Antibody Fv replacements against a Rhodobacterales putative acetyltransferase

The target is a putative acetyltransferase from Rhodobacterales: MIVRPATPDDAPACAGIVSAWIEATDWMPGGPSRDDLEAMMRKGFPIREAWVAETEDGEIAGYLSMRPHEDHIIGLYTSEPGSGAGKALLDHAKGKRDYLQLNSHLPNRAAHRFYEREGFVMVEQDLEGTDGVPEVRMEWRR

The starting Fv, with heavy (HC) and light (LC) chains each numbered sequentially: VH: QVQLQESGPGLVKPSQTLSLTCSFSGFSLKTKNHLMGWIRQPSGKGLEWLAYINFLDFKFYNPSLKSRLTISKDTSKNQVSLKITSVTAADTAVYFCARAYYQPFAYWGQGTLVTVSS VL: DIQMTQSTSSLSASVGDRVTITCRASQRGDFIIAWYQQKPGKAVKLLIYYDEFLASGVPSRFSGSGSGTDYTLTISSLQQEDFATYFCQQQARLPATFGQGTKLEIK

Backbone model:
């Protein structure tokens, strides 16, 4: 698994990963169309800190996006749970800093378990989400 | 195709509870693709978001008004309601309900004026 | 809270003019600006979402642009039916907040 900077050309694959996740997740409200997600990512990847996890075959297995000045992960998505892509992306973000924070949807128990295994701790709960789903805030410190 | 209509009391006395109902057609509250909201506009002023309710019945309120607001829905009637307790003249406004598809408010009602006056 | 400021409250222009309405966020909000049109007695209409995407059924003379904190709505050739008040809105963080509005008056 190779972690490299995301480029606008990665947007179709990354939008597909997010769109598939939204479709498969019963507590998630409807999101932007796949085309809208792709357009948003093409605009966003050049102006954010963004990384992709790439397999040896050149396929995109996941991506991570963050606001580096706030040490705040704003998106971490993988195509296959348990593939190691999420850990690879998160280890890359940890390697560059001593602190990370993120918000995760309250119903997303799999994400909570993953982040807890990776050393994150829940620090706030019952936060309001702009998509209408409550959130928790989690922190990691070296 | 999606249509929303607010109904409310028109006139409410100070200290009473203001109750609003949003009725709509063209979609169902039983689907997962809805976030329903209330927004108000005092005369000659800007828009103020009041509350959201989503398809899982999670509720979010403007913090400045949270202690006085209650949002609810009735899926069988395809209705969303808002209550504001202890009203004052500052609550005089046009009240809109709206549906957010995936963040922005894509569908709005025409609004209903509520005047708080003794 | 993120405040949205529309510094111009009223603007006059003629049919055919290119019109630009501006909106400033008090802090950075990625991909979250929407623009609305409000006419008296009518439902508010979504024009632009996520900074630049045109809502369904909205004429192509409307466009949105901006990044960081500074955003604009542009009408490339003003039509008689474009007389209205225009609001920007952010939803990057709750509470959702709106600009004060810019009333566009046609000469």
């Amino acid at each position: 698994m190779i972690v490299r900077p995301a480029t606008p050309d990665d947007a179709p694959a990354c939008a597909g990963i997010v769109s598939a996740w939204i479709e498969a997740t019963d507590w998630m409200p409807g999101g932007p169309s796949r085309d809208d997600l792709e357009a948003m990512m093409r605009k966003g990847f050049p102006i954010r800190e963004a990384w992709v996890a790439e397999t040896e075959d050149g396929e995109i297995a996941g991506y991570l996006s963050m606001r580096p000045h706030e040490d705040h992960i704003i998106g971490l998505y993988t195509s296959e749970p348990g593939s190691g892509a999420g850990k690879a992306l998160l280890d890359h973000a940890k390697g560059k800093r001593d602190y990370l924070q993120l918000n995760s949807h309250l119903p997303n128990r799999a994400a909570h378990r993953f982040y807890e295994r990776e050393g994150f701790v829940m620090v706030e709960q019952d936060l309001e989400g702009t998509d209408g789903v409550p959130e928790v805030r989690m922190e990691w410190r070296r | 195709q999606v249509q929303l209509q607010e109904s409310g009391p028109g006139l409410v006395k100070p200290s009473q509870t203001l109750s609003l109902t949003c009725s709509f057609s063209g979609f169902s509250l039983k689907t997962k693709n809805h976030l329903m909201g209330w927004i108000r506009q005092p005369s000659g002023k800007g828009l103020e978001w009041l509350a959201y309710i989503n398809f899982l019945d999670f509720k979010f309120y403007n913090p400045s008004l949270k202690s006085r607001l209650t949002i609810s829905k009735d899926t069988s009637k395809n209705q969303v309601s808002l209550k504001i307790t202890s009203v004052t003249a500052a609550d005089t406004a046009v009240y809109f309900c709206a549906r957010a598809y995936y963040q922005p408010f894509a569908y709005w009602g025409q609004g209903t004026l509520v005047t708080v006056s003794s | 809270d993120i405040q949205m400021t529309q510094s111009t409250s009223s603007l006059s222009a003629s049919v055919g003019d290119r019109v630009t309405i501006t909106c400033r966020a008090s802090q950075r909000g990625d991909f979250i600006i929407a623009w609305y049109q409000q006419k008296p007695g009518k439902a508010v209409k979504l024009l632009i979402y996520y900074d630049e995407f045109l809502a369904s059924g909205v004429p192509s003379r409307f466009s949105g642009s901006g990044s960081g904190t500074d955003y604009t709505l542009t009408i490339s050739s003003l039509q008689q039916e474009d007389f209205a008040t225009y609001f920007c809105q952010q939803q990057a963080r709750l509470p959702a907040t709106f600009g004060q509005g810019t009333k566009l008056e046609i000469k």

All structures and effects here are computed predictions rather than measurements, and real binding may differ.

The first mutant combines HC F60→G, LC D51→G and LC F53→T. HC F60 rests against target E128, G132 and P134, LC F53 covers target D36, A39 and M40, and LC D51 has no steady partner. The set is predicted to diminish binding. HC G60 only grazes target E128 and LC T53 loses the helix, so lost aromatic packing is the likely cost. The starting design stays the template, the best so far.

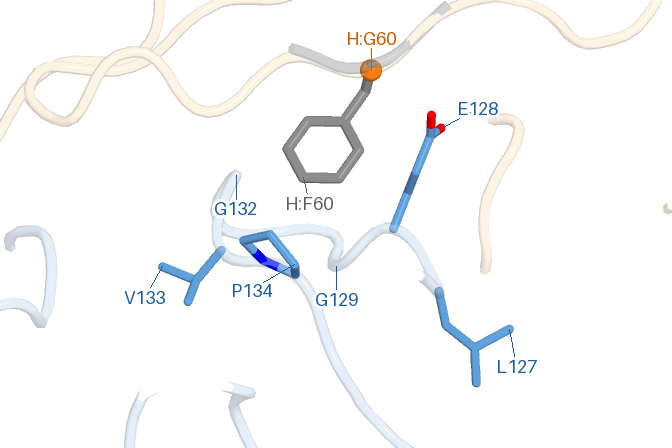
HC F60→G near target E128, G132 and P134, with the old side chain gray, the new orange and target residues blue. Dashes in these pictures mark polar contacts in a single prediction; the discussion ignores those that don't recur across predictions.

Next come HC F58→M, F60→Y and Q103→S. Both CDR-H2 phenylalanines touch target P134, while the glutamine makes no lasting contact. The calculation strongly disfavors this mutant. It yields no reliable pose, so the cause is unclear.

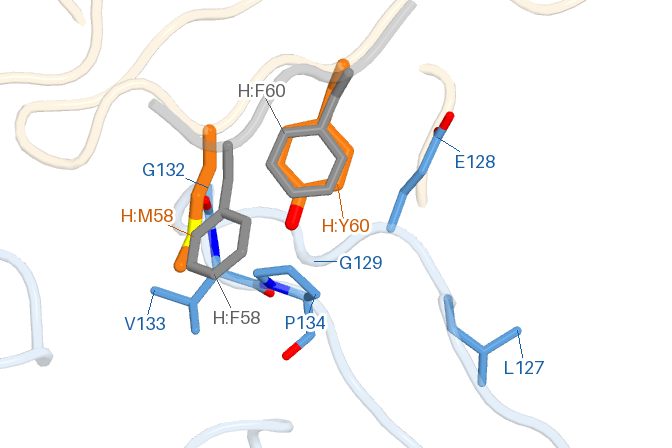
HC F60→Y and F58→M beside target E128, G132 and P134.

HC Y102→H, LC F31→V and LC Y50→R replace rings that lie against target G31 and P32, K43, and M40, respectively. Much weaker binding is predicted, with no dependable structure. Reduced packing and an arginine near target K43 could both contribute.

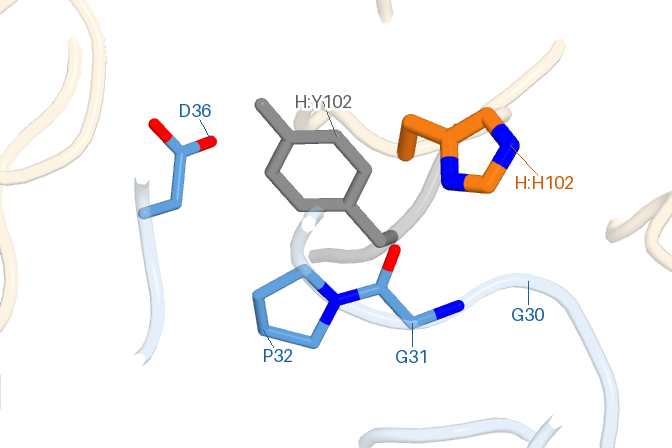
HC Y102→H beside target G31 and P32.

HC F58→W and F60→S alter the pair over target P134, and LC F31→G removes the ring against target K43. Predicted binding is about unchanged. The tryptophan spans target P107, V133 and P134, the serine still meets E128, and the glycine has no steady contact, so gains and losses may cancel.

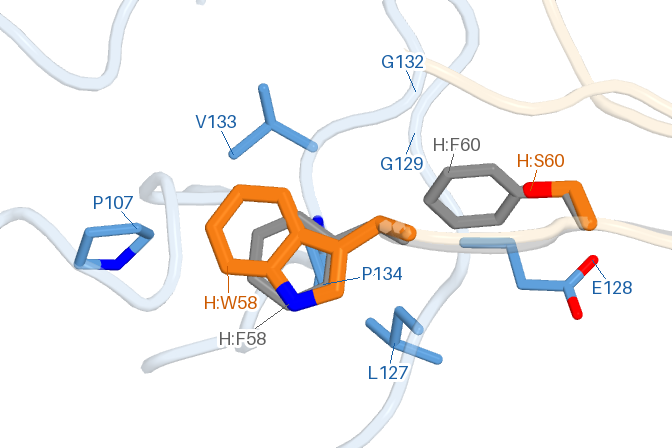
HC F60→S and F58→W near target P107, E128 and P134.

LC D30→W, F53→Y and Q91→D change the salt bridges to target R48 and R67, the ring on M40, and a hydrogen bond to the T130 backbone. They are predicted to destabilize the complex greatly. The pose is uncertain, but losing an acid between two arginines is a plausible cause.

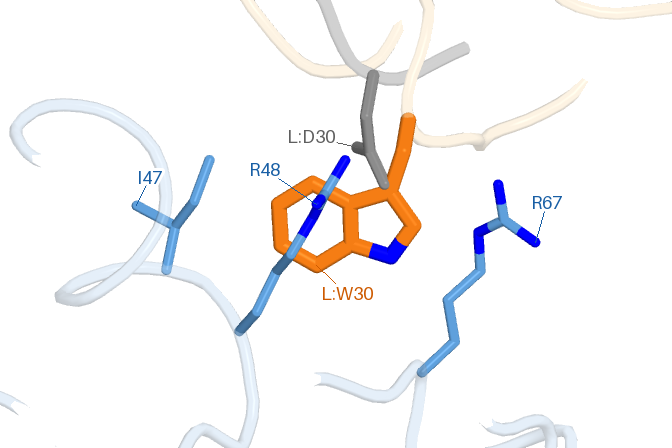
LC D30→W overlaid on the template's pose, with target I47, R48 and R67.

In HC Y52→N, F60→K and Y101→T, only the phenylalanine starts with substantial contact, on the target's E128 loop. HC Y101 brushes target G30 and G31, and HC Y52 has no consistent partner. This combination is heavily disfavored by the calculation, and no trustworthy contacts emerge to explain why.

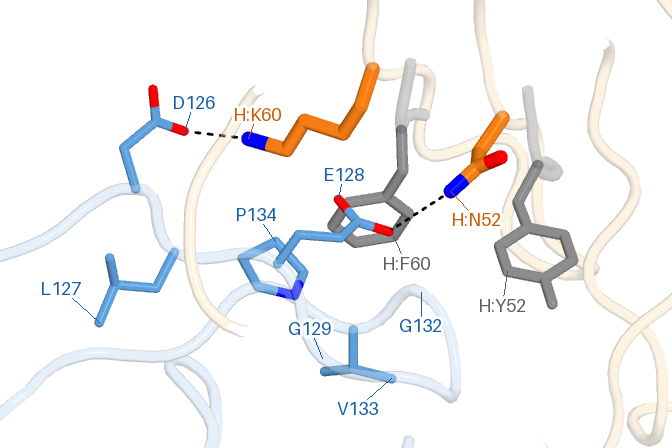
HC F60→K and Y52→N near target E128, G129 and G132.

Another mutant joins HC K32→Y, F55→L and F60→H with LC F31→Y. The lysine hydrogen-bonds to the backbone of target T25 and M28, HC F55 covers target W27 through P29, and the other rings meet the target's E128 loop and K43. Predicted binding falls sharply. Without a settled pose, no single replacement can be blamed.

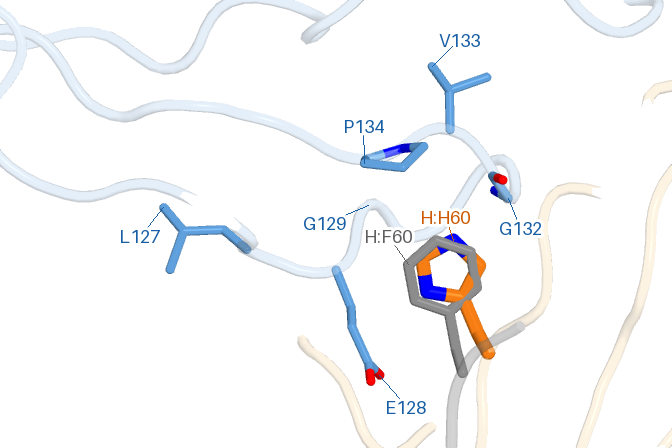
HC F60→H beside target E128, G132 and P134.

LC E52→M, R93→G and L94→F replace an acid against target K43, a positive charge near target R67, and a leucine on target E128. The calculation is essentially indifferent. The methionine reaches target M40 as well as K43 and the phenylalanine keeps E128, but removing the apparent charge repulsion brings no net benefit in this company.

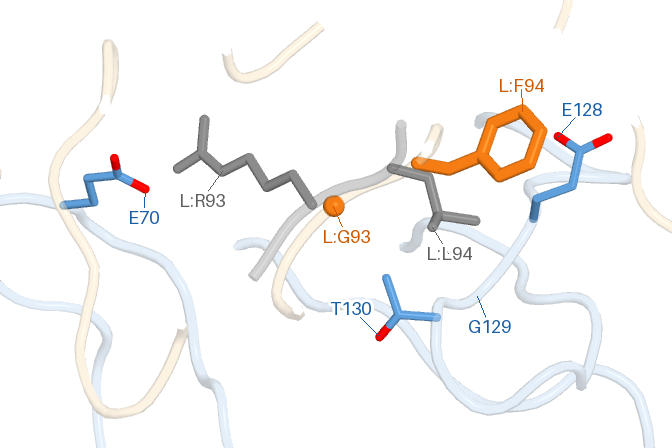
LC L94→F and R93→G near target E128, G129 and T130.

HC F55→G removes the ring on target W27 through P29, while LC D30→E and Q91→Y change the partners of target R48, R67 and T130. The mutant is predicted to bind far more weakly. Its placement is unresolved, though glycine would presumably leave that hydrophobic patch uncovered.

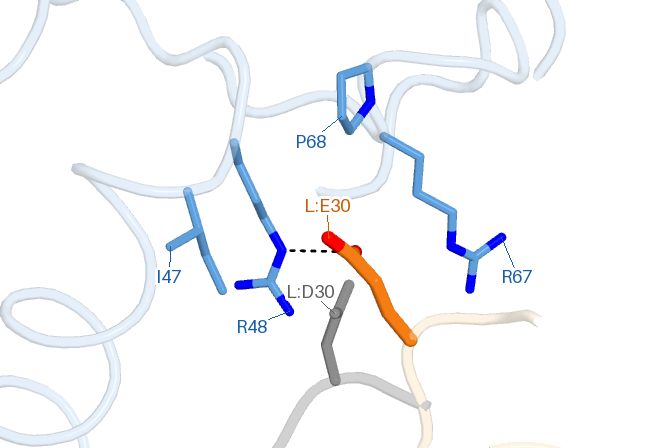
LC D30→E near target I47, R48 and R67.

HC Y102→D, LC E52→M and LC L94→Y involve residues touching target G31 and P32, K43, and E128, respectively. Together they are predicted to destabilize the complex. LC Y94 gains a hydrogen bond to target E128, but HC D102 hardly reaches its partners and HC K32 loses both backbone bonds. A small acid probably covers glycine and proline less well than a ring.

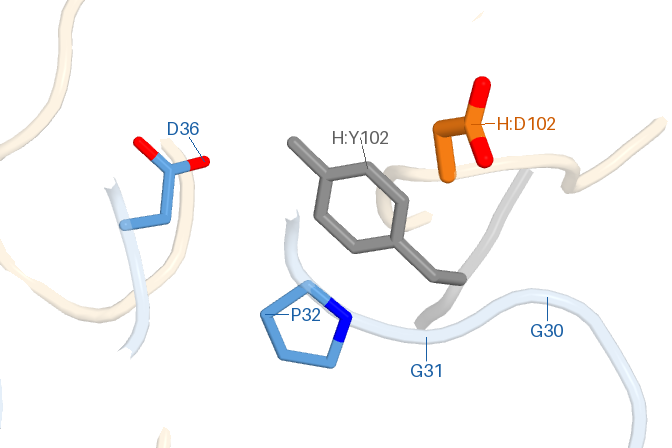
HC Y102→D beside target G31, P32 and D36.

HC F60→K and LC L94→Y change two neighbors of target E128, and LC A92→S changes a residue skimming target T130. The calculation disfavors them by a wide margin. Lysine near glutamate looks attractive, but no credible pose supports that pairing or explains the drop.

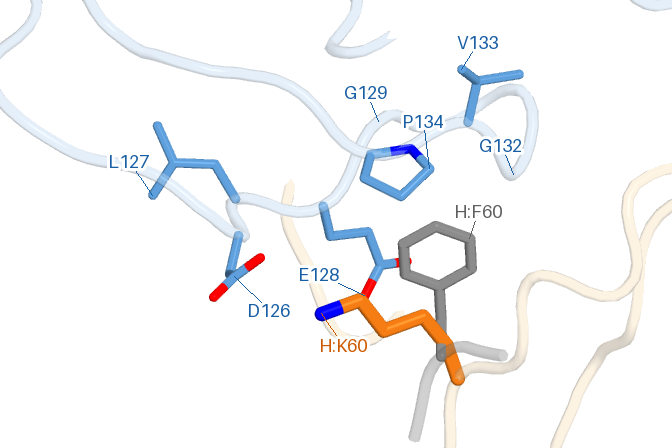
HC F60→K near target D126, E128 and P134.

HC F60→A and Y101→Q arrive with LC G29→L and A92→F. HC F60 lies on the target's E128 loop, HC Y101 and LC A92 make only glancing contacts, and LC G29 has no steady one. This mutant is predicted to boost binding and becomes the template. HC A60 retains target E128, and LC F92 now lies against target R67. A ring suits arginine's flat charged group and may supply the gain, although it is not tested alone.

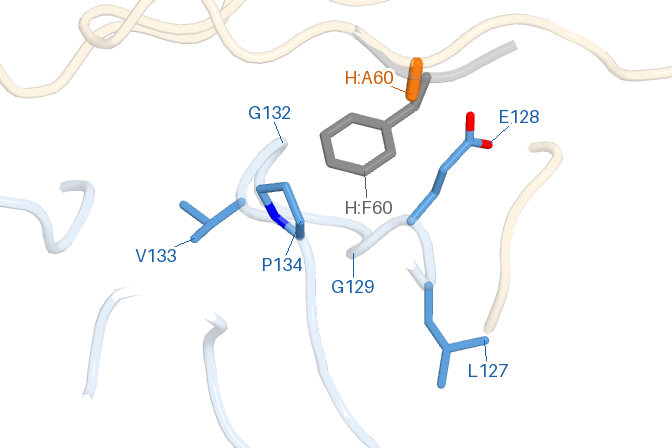
HC F60→A beside target E128, G132 and P134.

On that template, HC N33→L, LC D30→N and LC F92→S alter a hydrogen bond to the target G30 backbone, the salt bridges to R48 and R67, and the ring on R67. Weaker binding is predicted. All three interactions disappear, suggesting that these sites value hydrogen bonding, charge and bulk, respectively.

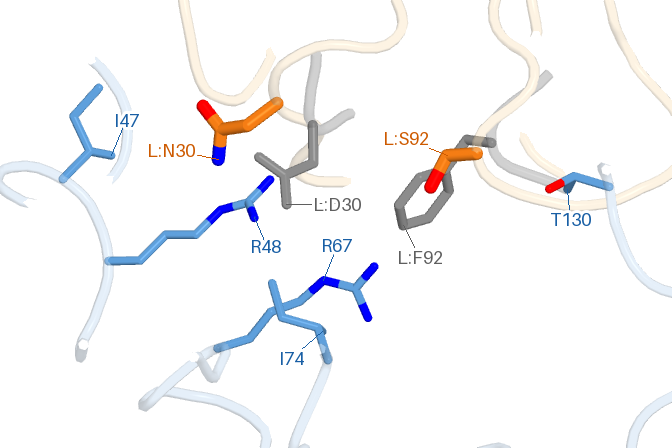
LC D30→N and F92→S near target R48, R67 and T130.

HC L35→F, LC D30→E and LC Q91→Y replace a leucine on target D131, the acid bridging R48 and R67, and a glutamine now just brushing T130. They are predicted to stabilize the complex, and all three carry forward. The glutamate keeps both bridges and adds packing against target I47 and R67, perhaps through its extra reach, while the new rings make little contact. Both LC replacements were disfavored earlier alongside HC F55→G, which casts suspicion on that glycine, though the backgrounds differ.

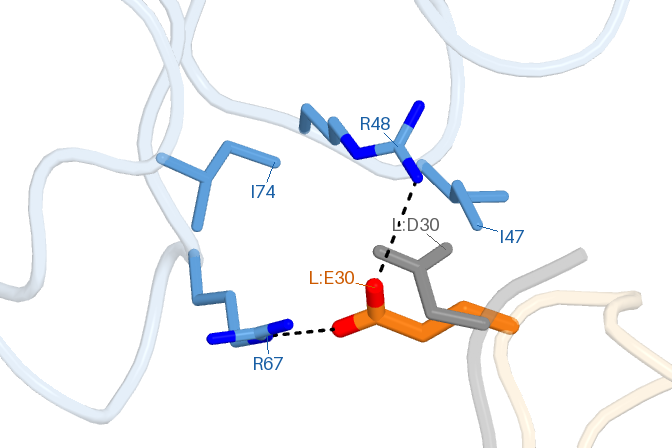
LC D30→E beside target I47, R48, R67 and I74.

HC N33→Y accompanies LC F31→E, D51→Y and F92→E. Here the asparagine grazes target G30, LC F31 covers target K43 and I47, LC D51 forms a salt bridge with K43, and LC F92 meets target R67. The set is predicted to diminish binding severely. The pose shifts, and although HC Y33 gains target I22, P29 and G30, all three LC positions nearly let go. Extra acids apparently cannot make up for the lost rings and bridge.

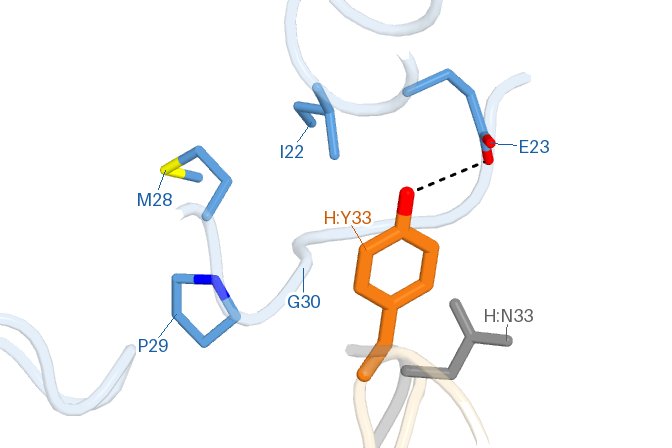
HC N33→Y near target I22, P29 and G30.

HC F55→E and Y102→F change the rings along target W27 through P32, and LC Y91→R changes a faint contact with target T130. The calculation strongly disfavors the result. HC F102 preserves its packing and LC R91 bonds to the target T130 backbone, but HC E55 keeps only target P29. Putting a charge on this hydrophobic patch is the likeliest problem.

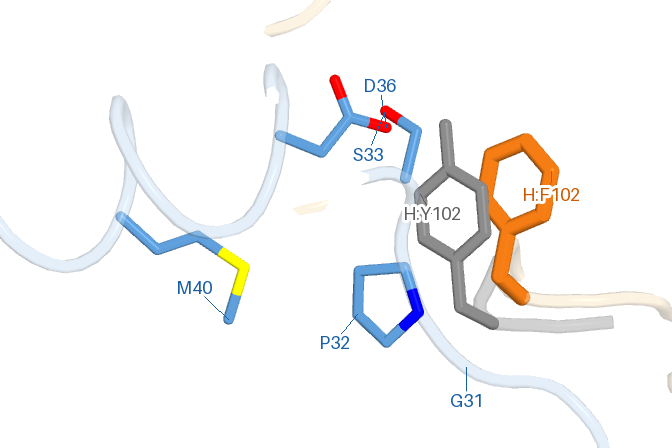
HC Y102→F beside target G31, P32 and D36.

HC N33→R, N54→T and P104→Q replace loosely engaged residues. The first skims target G30, the second skims P29, G132 and V133, and the proline has no steady partner. This mutant is predicted to bind more tightly and becomes the template. HC R33 hydrogen-bonds to the backbone of target T25 and M28, rests on P29, and pairs its own backbone with that of G30. HC T54 settles against target G132, while HC Q104 stays unengaged. Arginine's reach toward backbone carbonyls is a plausible explanation, though its share cannot be separated.

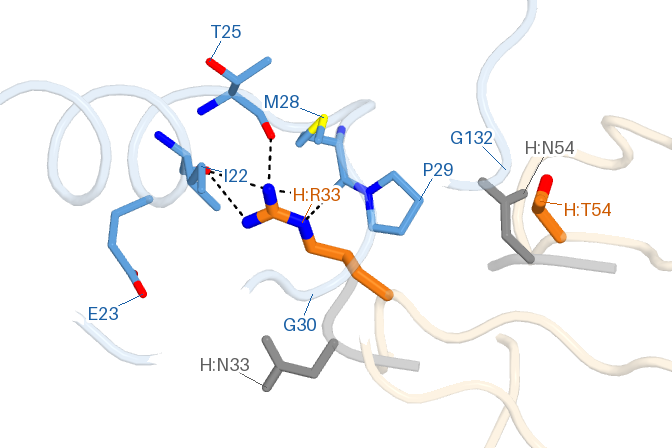
HC N33→R and N54→T near target T25, M28, G30 and G132.

That design is the best overall and is predicted to bind far more tightly than the start. It carries HC N33→R, L35→F, N54→T, F60→A, Y101→Q and P104→Q, plus LC G29→L, D30→E, Q91→Y and A92→F.

Its sequence: VH: QVQLQESGPGLVKPSQTLSLTCSFSGFSLKTKRHFMGWIRQPSGKGLEWLAYITFLDFKAYNPSLKSRLTISKDTSKNQVSLKITSVTAADTAVYFCARAQYQQFAYWGQGTLVTVSS VL: DIQMTQSTSSLSASVGDRVTITCRASQRLEFIIAWYQQKPGKAVKLLIYYDEFLASGVPSRFSGSGSGTDYTLTISSLQQEDFATYFCQQYFRLPATFGQGTKLEIK

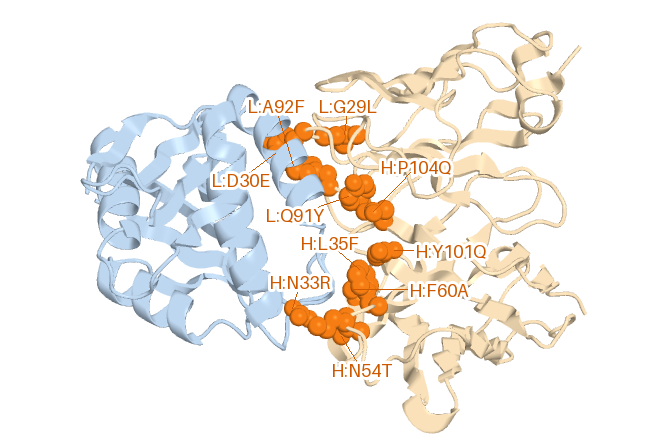
The final complex, with the target pale blue, the binder pale orange and side chains that differ from the start as orange spheres.

Because replacements come in groups, the preferences at each position are inferences. Along target T25 through P32, the predictions favor a long hydrogen-bond donor at HC 33 and rings at HC 55 and 102. Around target R48 and R67, they favor an acid at LC 30, glutamate in the best design, with a ring at LC 92. The target surface from D36 to I47 suits aromatics at LC 31, 49, 50 and 53, with acids at LC 51 and 52 facing target K43. The target's E128 to P134 loop takes an aromatic at HC 58 and accepts alanine or serine at HC 60.

The predictions argue against glycine or an acid at HC 55, neutralizing LC 30, and trading the contact rings for charged side chains. Lysine, histidine and tyrosine at HC 60 also deserve caution, since they appear only in strongly disfavored mutants.